# Reading an antibody interface on a LysR-type helix-turn-helix domain

The target is an HTH lysR-type domain-containing protein from Actinomycetes, a family of bacterial transcription regulators that bind DNA through a helix-turn-helix. The site is mostly helical and poses a mixed chemical problem. Small nonpolar patches (L12, A13, A26, L27, V73, A77) lie among acids (D16, E17, D25, D81, E84) and two arginines (R9, R70). A binder must cover the greasy parts while giving the charged groups suitable partners.

The binder is an antibody Fv, a heavy and a light variable domain. Its residues carry the prefixes H: and L:, and unprefixed residues belong to the target. Numbering runs sequentially along each chain shown.

Target: MTLNFAQLRAFLAVVDEGGFGAAADALGITQSAVSHAVASLERSLGHAVLSRRGRSTPTSFGQELLVHARAAVTASAAITDLAERRPRRAARSGSPRRPSARDCCRTC

Starting binder: VH: QVQLVQSGAEVAKPGTSVKLSCKASGYFFVLYAIQWVKQRPGQGLEWIGTIDLLDNSTGYAQKFQGKATLTADKSSKTVYMHLSSLASEDSAVYYCARSFSPRNARFPYWGQGTSVTVSS VL: DIVMTQSHLSMSTSLGDPVSITCKASQDISNNLAWYQQKPGQSPRRLIYSASSRNIGVPDRFTGSGAGTDFTFTISSVQAEDLAVYYCQQTKSIPATFGGGTKLEIK

Predicted complex (target, then binder):
């Protein structure tokens, strides 16, 4: 079983924003893409994480998943913080910001 | 409930600097980016830059490079904007706003704003 | 940068009347447009996102329409609390860019 960080973030966004439409707006993608990401997460985990039809209410499994999904995002940020305490190879000129791990996953 | 609470009004002399704060609550801080927007009377709303709380990376509009510096303290869930070499054109209200990611220009939540007045 | 233009700096209306505010983008932004309300001394409040979707808690009298480069924000029956400056914003790309604003006044 391979967890997809983008699918976890889609699940968190639906809960945090209070619905699939609001999550799609926040993520800058279509609502069907949010639904696909959540459905793929549910298939990978073997459990439903949200109530159906535009609800942002977690299932009992989804409530337990929230704890771990938030911890995973926090751990990812801690890994990034560790990397920042070390010299970087090179910065890109003319870019408003350096690429992030989140942006890389979204484009990949 | 999502809240962004900004620091109080600043009055500063030209050539000095100020540090503004934006404290977040009611959501999972590291999941989102904080964007900063400037509003001068008669000049409208102008994007300054962003900080990604996931990896602390920053990005700035070209006109604010060297003027604004964004940092964060994850333990206090607070983002800071340092404005250097203040001049009269820096007198404005400064807002922080939450977006999902640094390149996401969707701002559902805004702080109340901090007024900065640069007086000679 | 994508330039957003609101052709009217102000508009006068009577309570209970409809009003429409327009916004034009310098290039095709599909439906990537938001509308904000800003009252004196307050931060901007997003009312409409994705050109026509109402934010949670926004009354039905506020609607948005349009796509591509031409967008319209409509208040079907203006109420006293609707007196504000209204801004459009393209949400397609960074840097985020805003229209110059349209002030709504009561006659």
């Amino acid at each position: 079983m391979t967890l997809n960080f983008a699918q976890l973030r889609a699940f968190l966004a639906v809960v945090d924003e209070g619905g699939f439409g609001a999550a799609a707006d926040a993520l800058g993608i279509t609502q069907s893409a949010v639904s696909h990401a959540v459905a793929s997460l549910e298939r990978s985990l073997g459990h439903a994480v949200l109530s159906r039809r535009g609800r942002s209410t977690p299932t009992s499994f989804g409530q337990e998943l929230l704890v771990h999904a938030r911890a995973a995002v926090t751990a990812s940020a801690a890994i990034t913080d560790l990397a920042e305490r070390r010299p970087r190879r090179a910065a890109r000129s003319g870019s408003p910001r350096r690429p992030s791990a989140r942006d890389c996953c979204r484009t990949c | 409930q999502v809240q962004l609470v900004q620091s109080g009004a600043e009055v500063a002399k030209p050539g000095t600097s100020v540090k503004l704060s934006c404290k977040a609550s009611g959501y999972f801080f590291v999941l989102y980016a904080i964007q900063w927007v400037k509003q001068r009377p008669g000049q409208g709303l102008e994007w300054i830059g962003t900080i990604d709380l996931l990896d602390n990376s920053t990005g700035y509009a070209q006109k604010f490079q060297g003027k604004a510096t964004l940092t964060a303290d994850k333990s206090s869930k607070t983002v800071y904007m340092h404005l250097s070499s203040l001049a009269s054109e820096d007198s404005a209200v400064y807002y922080c706003a939450r977006s999902f990611s640094p390149r996401n220009a969707r701002f559902p939540y805004w702080g109340q704003g901090t007024s900065v007045t640069v007086s000679s | 940068d994508i330039v957003m233009t609101q052709s009217h700096l102000s508009m006068s209306t009577s309570l209970g009347d409809p009003v429409s505010i327009t916004c034009k983008a310098s290039q095709d932004i599909s439906n990537n447009l938001a509308w904000y309300q800003q009252k004196p001394g307050q931060s901007p409040r997003r009312l409409i996102y994705s050109a026509s979707s109402r934010n949670i808690g926004v009354p039905d009298r506020f609607t948005g329409s349009g796509a591509g480069t031409d967008f319209t924000f409509t208040i079907s029956s203006v109420q006293a609390e609707d007196l504000a400056v209204y801004y459009c914003q393209q949400t397609k790309s960074i840097p985020a860019t805003f229209g110059g604003g349209t002030k709504l006044e009561i006659k």

Every structure here was modelled, and every verdict on binding came from a predicted score for the interface, not from an experiment. Whether any of these designs really binds is unknown. Each design was compared with the parent, the best-ranked design up to that point.

## H:L54F with H:P108K

With H:L54F and H:P108K, this binder was predicted to grip the target far better than the starting design, and it became the parent. In CDR-H2, one of the heavy chain's binding loops, L54 had only grazed its neighbors. F54 lay firmly against R9, V73, S76 and R102. In CDR-H3, K108 merely brushed D25, where P108 had made no lasting contact. The larger aromatic ring probably covered the mixed surface better, but the two substitutions were not separated.

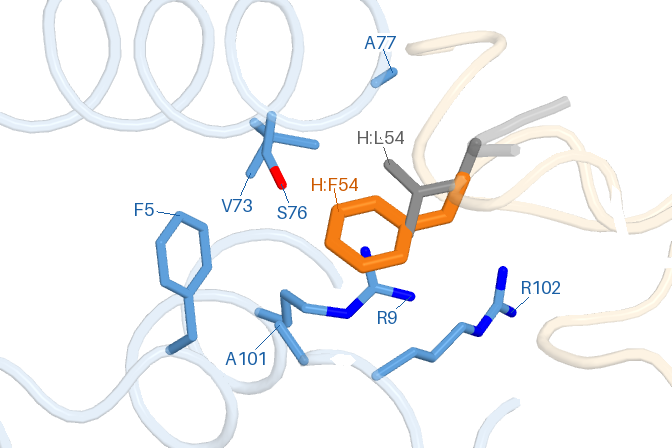
Close-up of H:L54F, with the old side chain in gray, the new one in orange and target residues, including R9, V73, S76 and R102, in blue. Throughout, dashed lines are the polar contacts of just the one model drawn; only those that persist from model to model count as bonds in the text.

## H:F100S

With H:F100S, the binder was expected to bind much less tightly, so the parent stayed. F100, in CDR-H3, had rested against R9, A26 and L27. The model could not place S100 reliably against the target. Serine is small and polar, so it likely could not replace the phenylalanine's nonpolar contact.

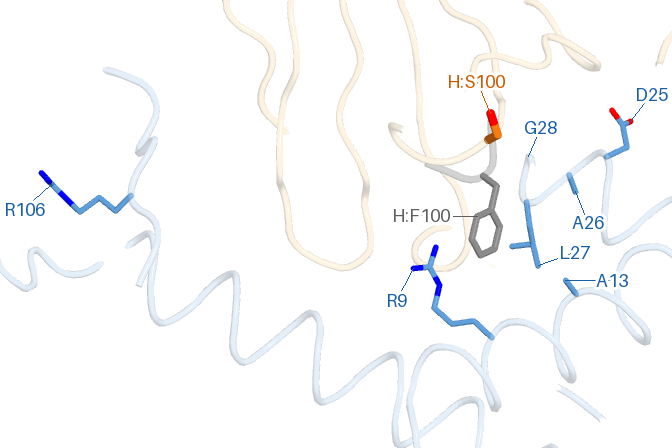
Close-up of H:F100S, with target residues including R9, A13, A26 and L27.

## H:D55H

The predicted affinity of the H:D55H variant, set against the parent, came out ahead, and this design became the new parent. D55, in CDR-H2, had hydrogen-bonded to the target's S100; H55 only skimmed R9 and T80. Next door, the side chain of H:N56 exchanged its hydrogen bond to D81 for one to the backbone of A77, while H:V30 lost its packing against V73. These mixed changes do not clearly explain the gain.

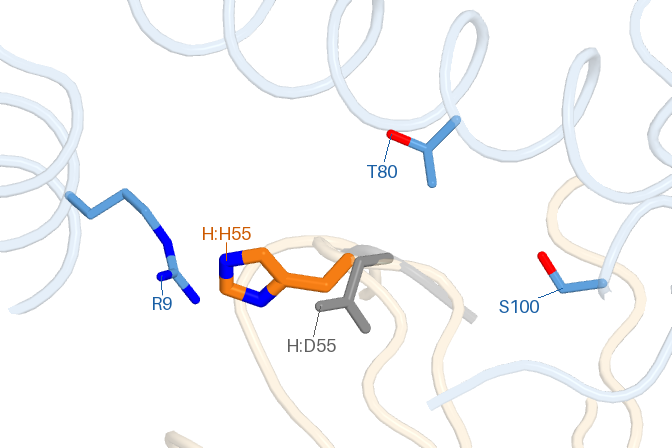
Close-up of H:D55H, with target residues R9, T80 and S100.

## H:L53F

H:L53F was predicted to be neutral for binding, and the parent was kept. In CDR-H2, both L53 and F53 made only light contact with A77. H:F54 lost its contact with S76, with no clear effect on the ranking. One nonpolar side chain had replaced another at the edge of the interface, which may be why little changed.

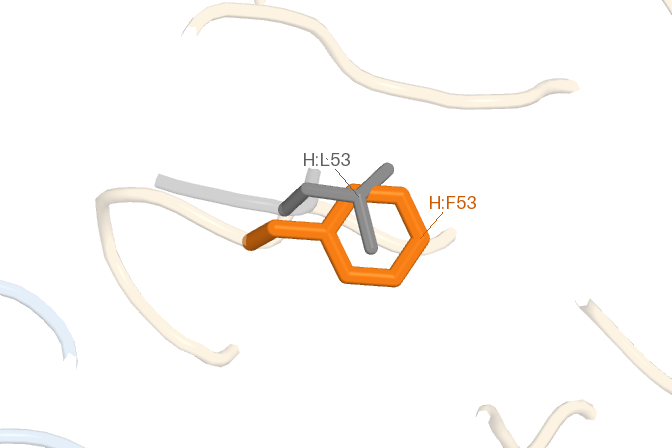
Close-up of H:L53F, with no target residue close enough to be drawn.

## H:L53N

H:L53N in the binder — predicted to weaken binding to the target, leaving the parent in place. N53 touched A77 as lightly as L53 had, so the listed contacts do not account for the drop. One possible reason is polarity: asparagine is a poorer match than leucine for a nonpolar neighbor such as A77.

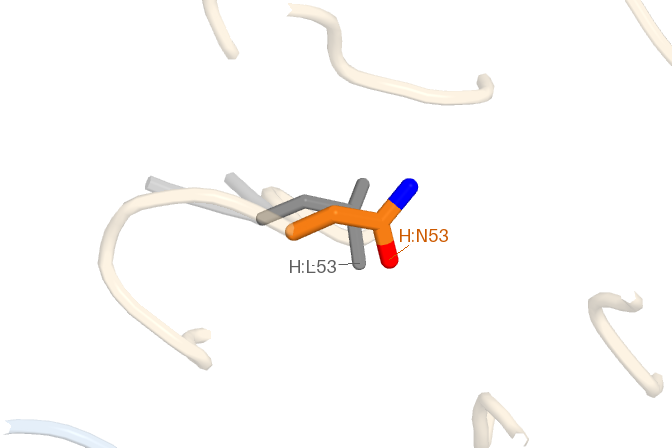
Close-up of H:L53N, with no target residue close enough to be drawn.

## H:F28K with H:T58N

With H:F28K and H:T58N, this binder was predicted to grip the target far worse, and the parent stayed. F28, in CDR-H1, had nestled against L12, R70 and V73, and its backbone had hydrogen-bonded to D16. K28 just reached T74, and the binder settled differently, with H:L31 losing R9 and L12. Position 58, in CDR-H2, had no lasting contact before or after. A charged lysine is probably a poor stand-in for an aromatic ring on this surface, though the pair was tested together.

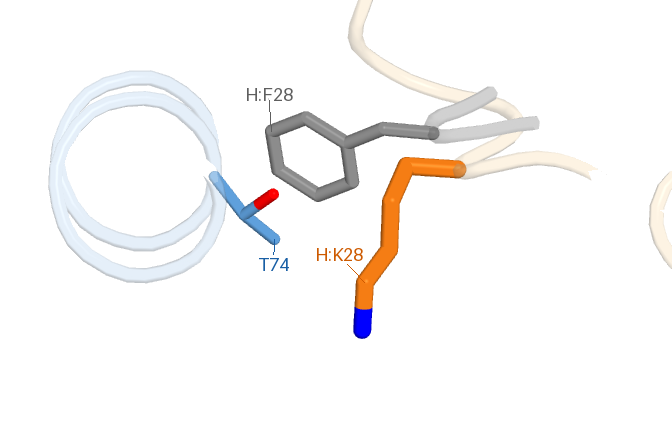
Close-up of H:F28K, with the old binder laid onto the new pose and target residue T74 drawn.

## H:V30Q with H:R106P

With H:V30Q and H:R106P, the binder was expected to bind much less tightly, and the parent was retained. V30, in CDR-H1, had lightly touched V73, T74 and A77. R106, in CDR-H3, had formed a salt bridge with D25 and rested on G28. Neither replacement could be placed with confidence. Proline carries no charge to pair with D25, a plausible source of loss, but the design cannot apportion blame between the two substitutions.

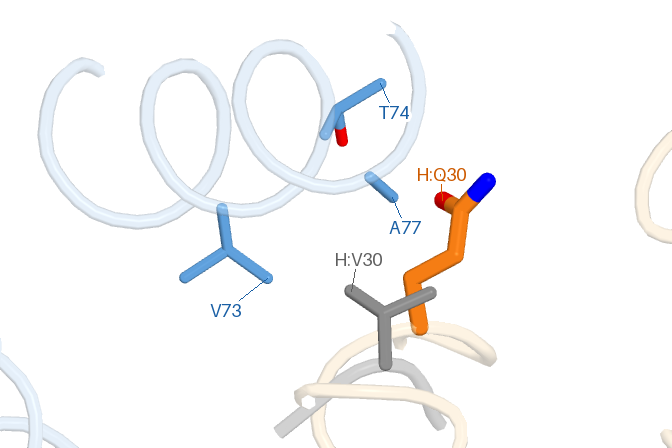
Close-up of H:V30Q, with target residues V73, T74 and A77.

## H:F54I

The predicted affinity of the H:F54I variant, set against the parent, came out behind, so the parent stayed. In CDR-H2, F54 had covered F5, R9, V73 and S76. I54 kept R9 and V73 and gained a hydrogen bond from its backbone to T80. H:N56, however, lost its bond to the backbone of A77. Isoleucine is nonpolar too, but it is smaller and has no ring, so it probably filled this surface less well.

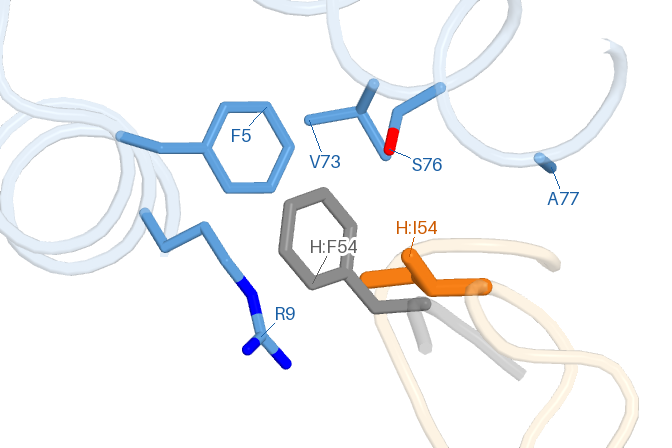
Close-up of H:F54I, with target residues including F5, R9, V73 and S76.

## H:N56R

H:N56R was predicted to be unfavorable for binding, and the parent was kept. N56, in CDR-H2, had hydrogen-bonded to the backbone of A77 while lying against T80 and D81. R56 stayed near T80 and D81 and formed a salt bridge with D81, but the A77 bond was gone. In CDR-H1, H:F28 and H:Y32 also lost contacts with D16. The added charge pair apparently did not repay those losses.

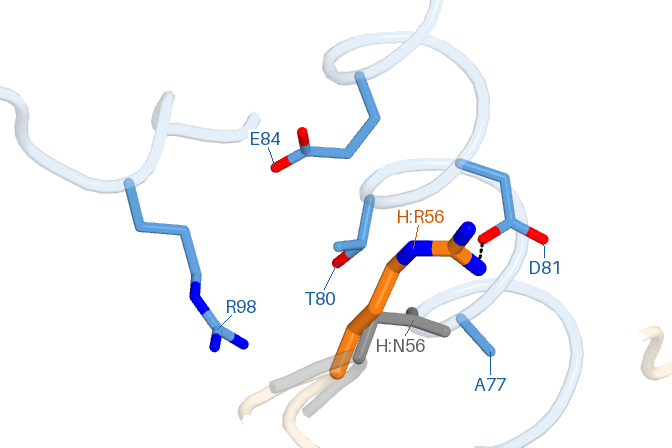
Close-up of H:N56R, with target residues including A77, T80, D81 and E84.

## H:F28L

H:F28L in the binder — predicted to weaken binding to the target greatly, so the parent stayed. L28, in CDR-H1, still sat against R70 and V73, but it lost F28's contact with L12 and the backbone hydrogen bond to D16. The binder also shifted, and H:Y32 lost its bond to E17. Leucine is greasy but lacks an aromatic ring, which suggests that nonpolar character alone was not enough here.

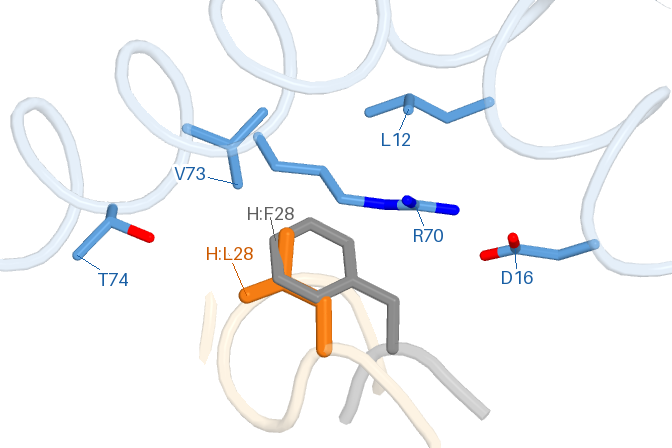
Close-up of H:F28L, with target residues including L12, D16, R70 and V73.

## H:P102G

With H:P102G, this binder was predicted to grip the target better, and it became the new parent. Neither P102 nor G102, in CDR-H3, had a lasting contact with the target. Elsewhere in the loop, H:F100 gained contact with A13, and H:R106 gained a hydrogen bond to the backbone of D25. H:F54 lost S76. Glycine is more flexible than proline, so it may have let the loop settle more favorably.

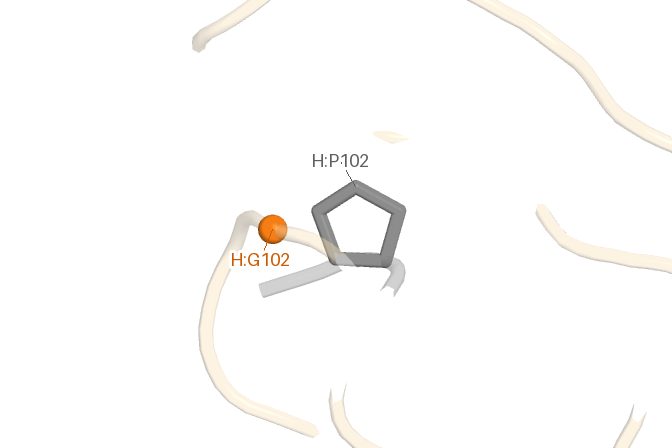
Close-up of H:P102G, with no target residue close enough to be drawn.

## H:Y27F

With H:Y27F, the binder was expected to bind just as tightly, and the parent was kept. Y27, in CDR-H1, had only brushed D16, and so did F27, despite a small shift in the binder. The substitution removes a hydroxyl group, which seems to have contributed little at this position.

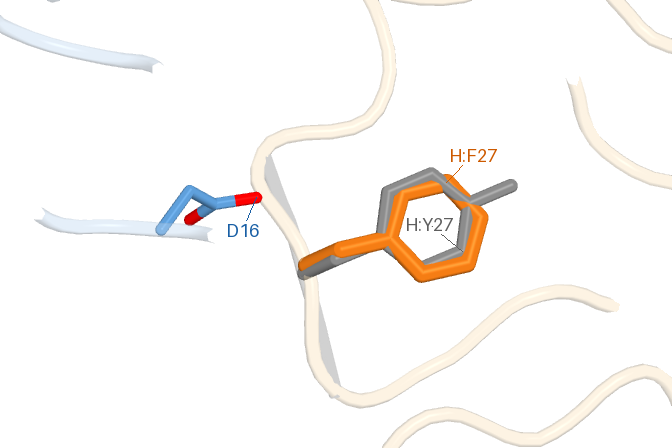
Close-up of H:Y27F, with target residue D16.

## H:Y32A

The predicted affinity of the H:Y32A variant, set against the parent, came out far behind, leaving the parent unchanged. Y32, in CDR-H1, had hydrogen-bonded to D16 and E17 and lain against D16. A32 had no lasting contact. Alanine has neither the ring nor the hydroxyl, so it could not replace those interactions. H:F28 also lost V73 and its backbone bond to D16.

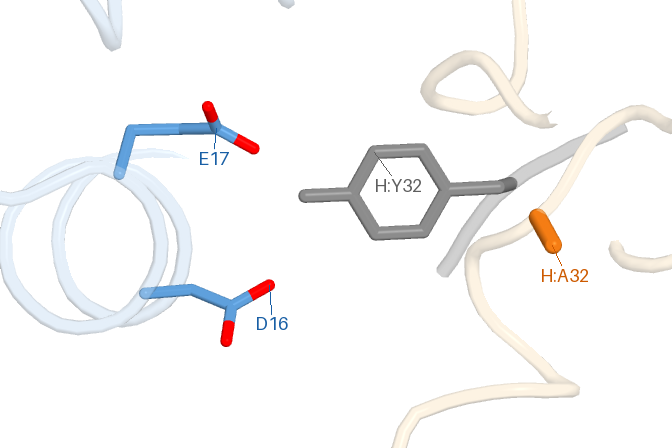
Close-up of H:Y32A, with target residues D16 and E17.

## H:F28K with H:R106K

H:F28K and H:R106K together were predicted to be strongly unfavorable for binding, and the parent stayed. K28, in CDR-H1, gave up L12, R70, V73 and D16 for a faint touch on T74. In CDR-H3, R106 had bonded to D25 and rested on G28, whereas K106 only grazed E17, A22 and D25. The binder adopted a different placement altogether. Lysine keeps arginine's positive charge, so charge alone may not secure D25, but the shared test leaves that open.

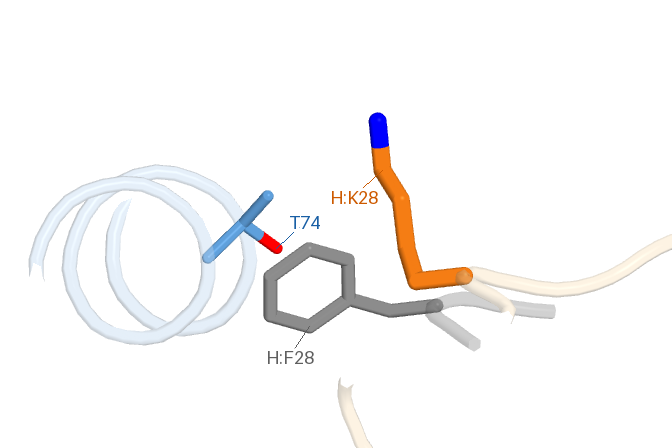
Close-up of H:F28K, with the old binder laid onto the new pose and target residue T74 drawn.

## H:Y32F

H:Y32F in the binder — predicted to weaken binding to the target, so the parent was retained. F32, in CDR-H1, lost Y32's hydrogen bonds to D16 and E17 and only skimmed E17. H:N104 also lost its bond to the backbone of L27. Phenylalanine keeps the ring but not the hydroxyl, which points to a useful polar role for tyrosine beside these acids.

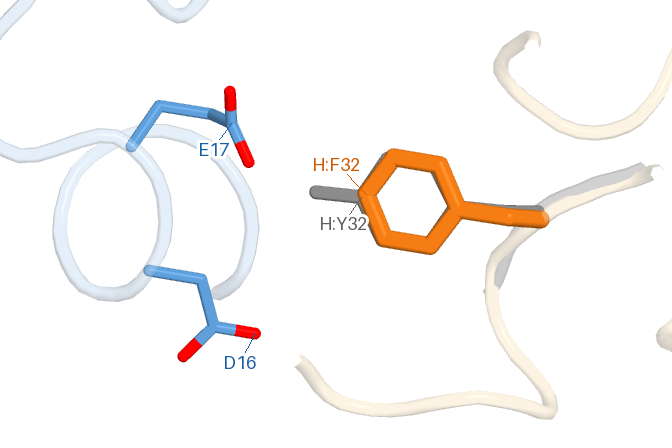
Close-up of H:Y32F, with target residues D16 and E17.

## H:H55E

With H:H55E, this binder was predicted to grip the target about the same, and the parent stayed. H55, in CDR-H2, had lightly met R9 and T80; E55 met only T80. The backbone of H:F54 gained a hydrogen bond to T80. With such slight contact on either side, the side chain's charge seems to have mattered little.

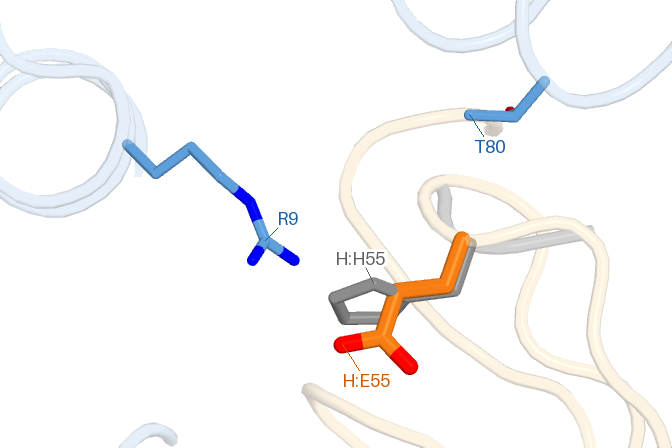
Close-up of H:H55E, with target residues R9 and T80.

## H:R98A

With H:R98A, the binder was expected to bind much less tightly, and the parent was kept. R98, in CDR-H3, had formed a salt bridge with E17; A98 made no lasting contact. The binder moved, and H:F28 lost L12, V73 and its backbone bond to D16. Uncharged alanine left E17 without its partner, a likely part of the loss.

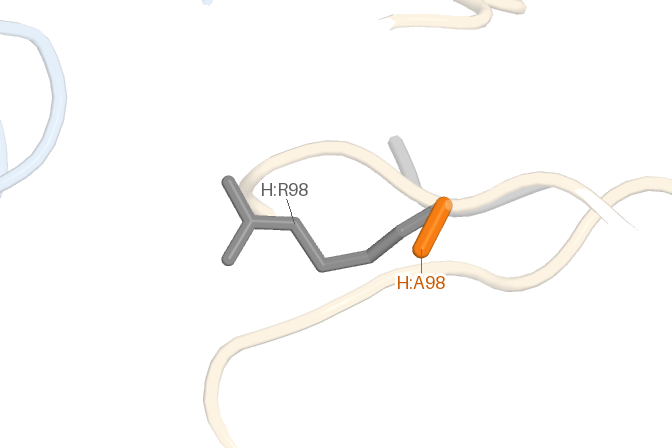
Close-up of H:R98A, with the old binder laid onto the new pose and no target residue close enough to be drawn.

## H:F54I with H:F100L

The predicted affinity of the variant with H:F54I and H:F100L, set against the parent, came out far behind, and the parent stayed. I54, in CDR-H2, kept R9 and V73. L100, in CDR-H3, kept A26 and L27 but lost F100's packing against R9 and A13, though its backbone bonded to R9. Two aromatic rings had been replaced by smaller side chains, probably leaving the surface less well covered. This design does not show how much each contributed.

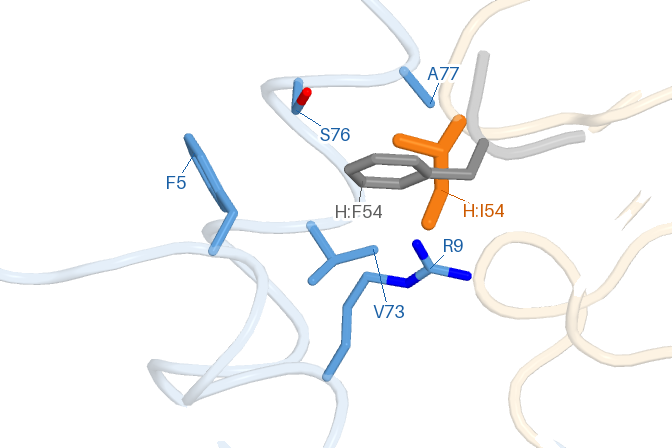
Close-up of H:F54I, with target residues including F5, R9, V73 and S76.

## The best-ranked design

The best design carried H:L54F, H:P108K, H:D55H and H:P102G, and was predicted to bind far better than the starting binder.

Final binder: VH: QVQLVQSGAEVAKPGTSVKLSCKASGYFFVLYAIQWVKQRPGQGLEWIGTIDLFHNSTGYAQKFQGKATLTADKSSKTVYMHLSSLASEDSAVYYCARSFSGRNARFKYWGQGTSVTVSS VL: DIVMTQSHLSMSTSLGDPVSITCKASQDISNNLAWYQQKPGQSPRRLIYSASSRNIGVPDRFTGSGAGTDFTFTISSVQAEDLAVYYCQQTKSIPATFGGGTKLEIK

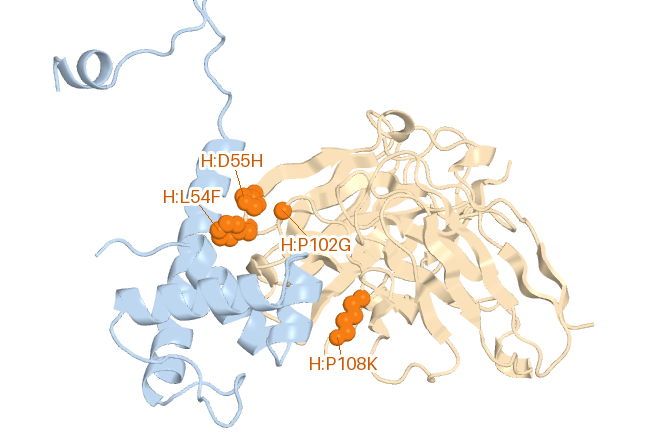
The whole final complex, with the target in pale blue, the binder in pale orange and the side chains that differ from the start as orange spheres.

## What this target wants from a binder

The predictions favor aromatic side chains over the nonpolar patches. At H:28, phenylalanine reached L12, R70 and V73, and leucine alone was much worse. At H:54, phenylalanine outranked isoleucine; its advantage over leucine was seen only alongside H:P108K. At H:100, phenylalanine covered R9, A13, A26 and L27. Serine was much worse, while leucine was tried only with H:F54I.

The acids favored specific partners. Tyrosine at H:32 served D16 and E17 better than phenylalanine, and far better than alanine. Arginine at H:98 paired with E17, and alanine there was costly. Arginine at H:106 paired with D25 and looks worth keeping, although both replacements were tested alongside other substitutions. L:R46 and L:Y49 also met D25, but neither was varied. At H:56, asparagine, bonded to the backbone of A77, outranked arginine, so an extra salt bridge is not automatically a gain.

Other positions were more forgiving. H:53 accepted leucine or phenylalanine but not asparagine, and H:27 accepted tyrosine or phenylalanine. At H:55, histidine and glutamate ranked alike, while aspartate ranked below histidine for reasons the contacts leave unclear. Glycine at H:102 was favored over proline without touching the target, a reminder that a loop's own freedom can matter.

The predictions therefore advise against shrinking the central aromatics, stripping the polar groups that face D16 and E17, or adding charge at the expense of an established hydrogen bond.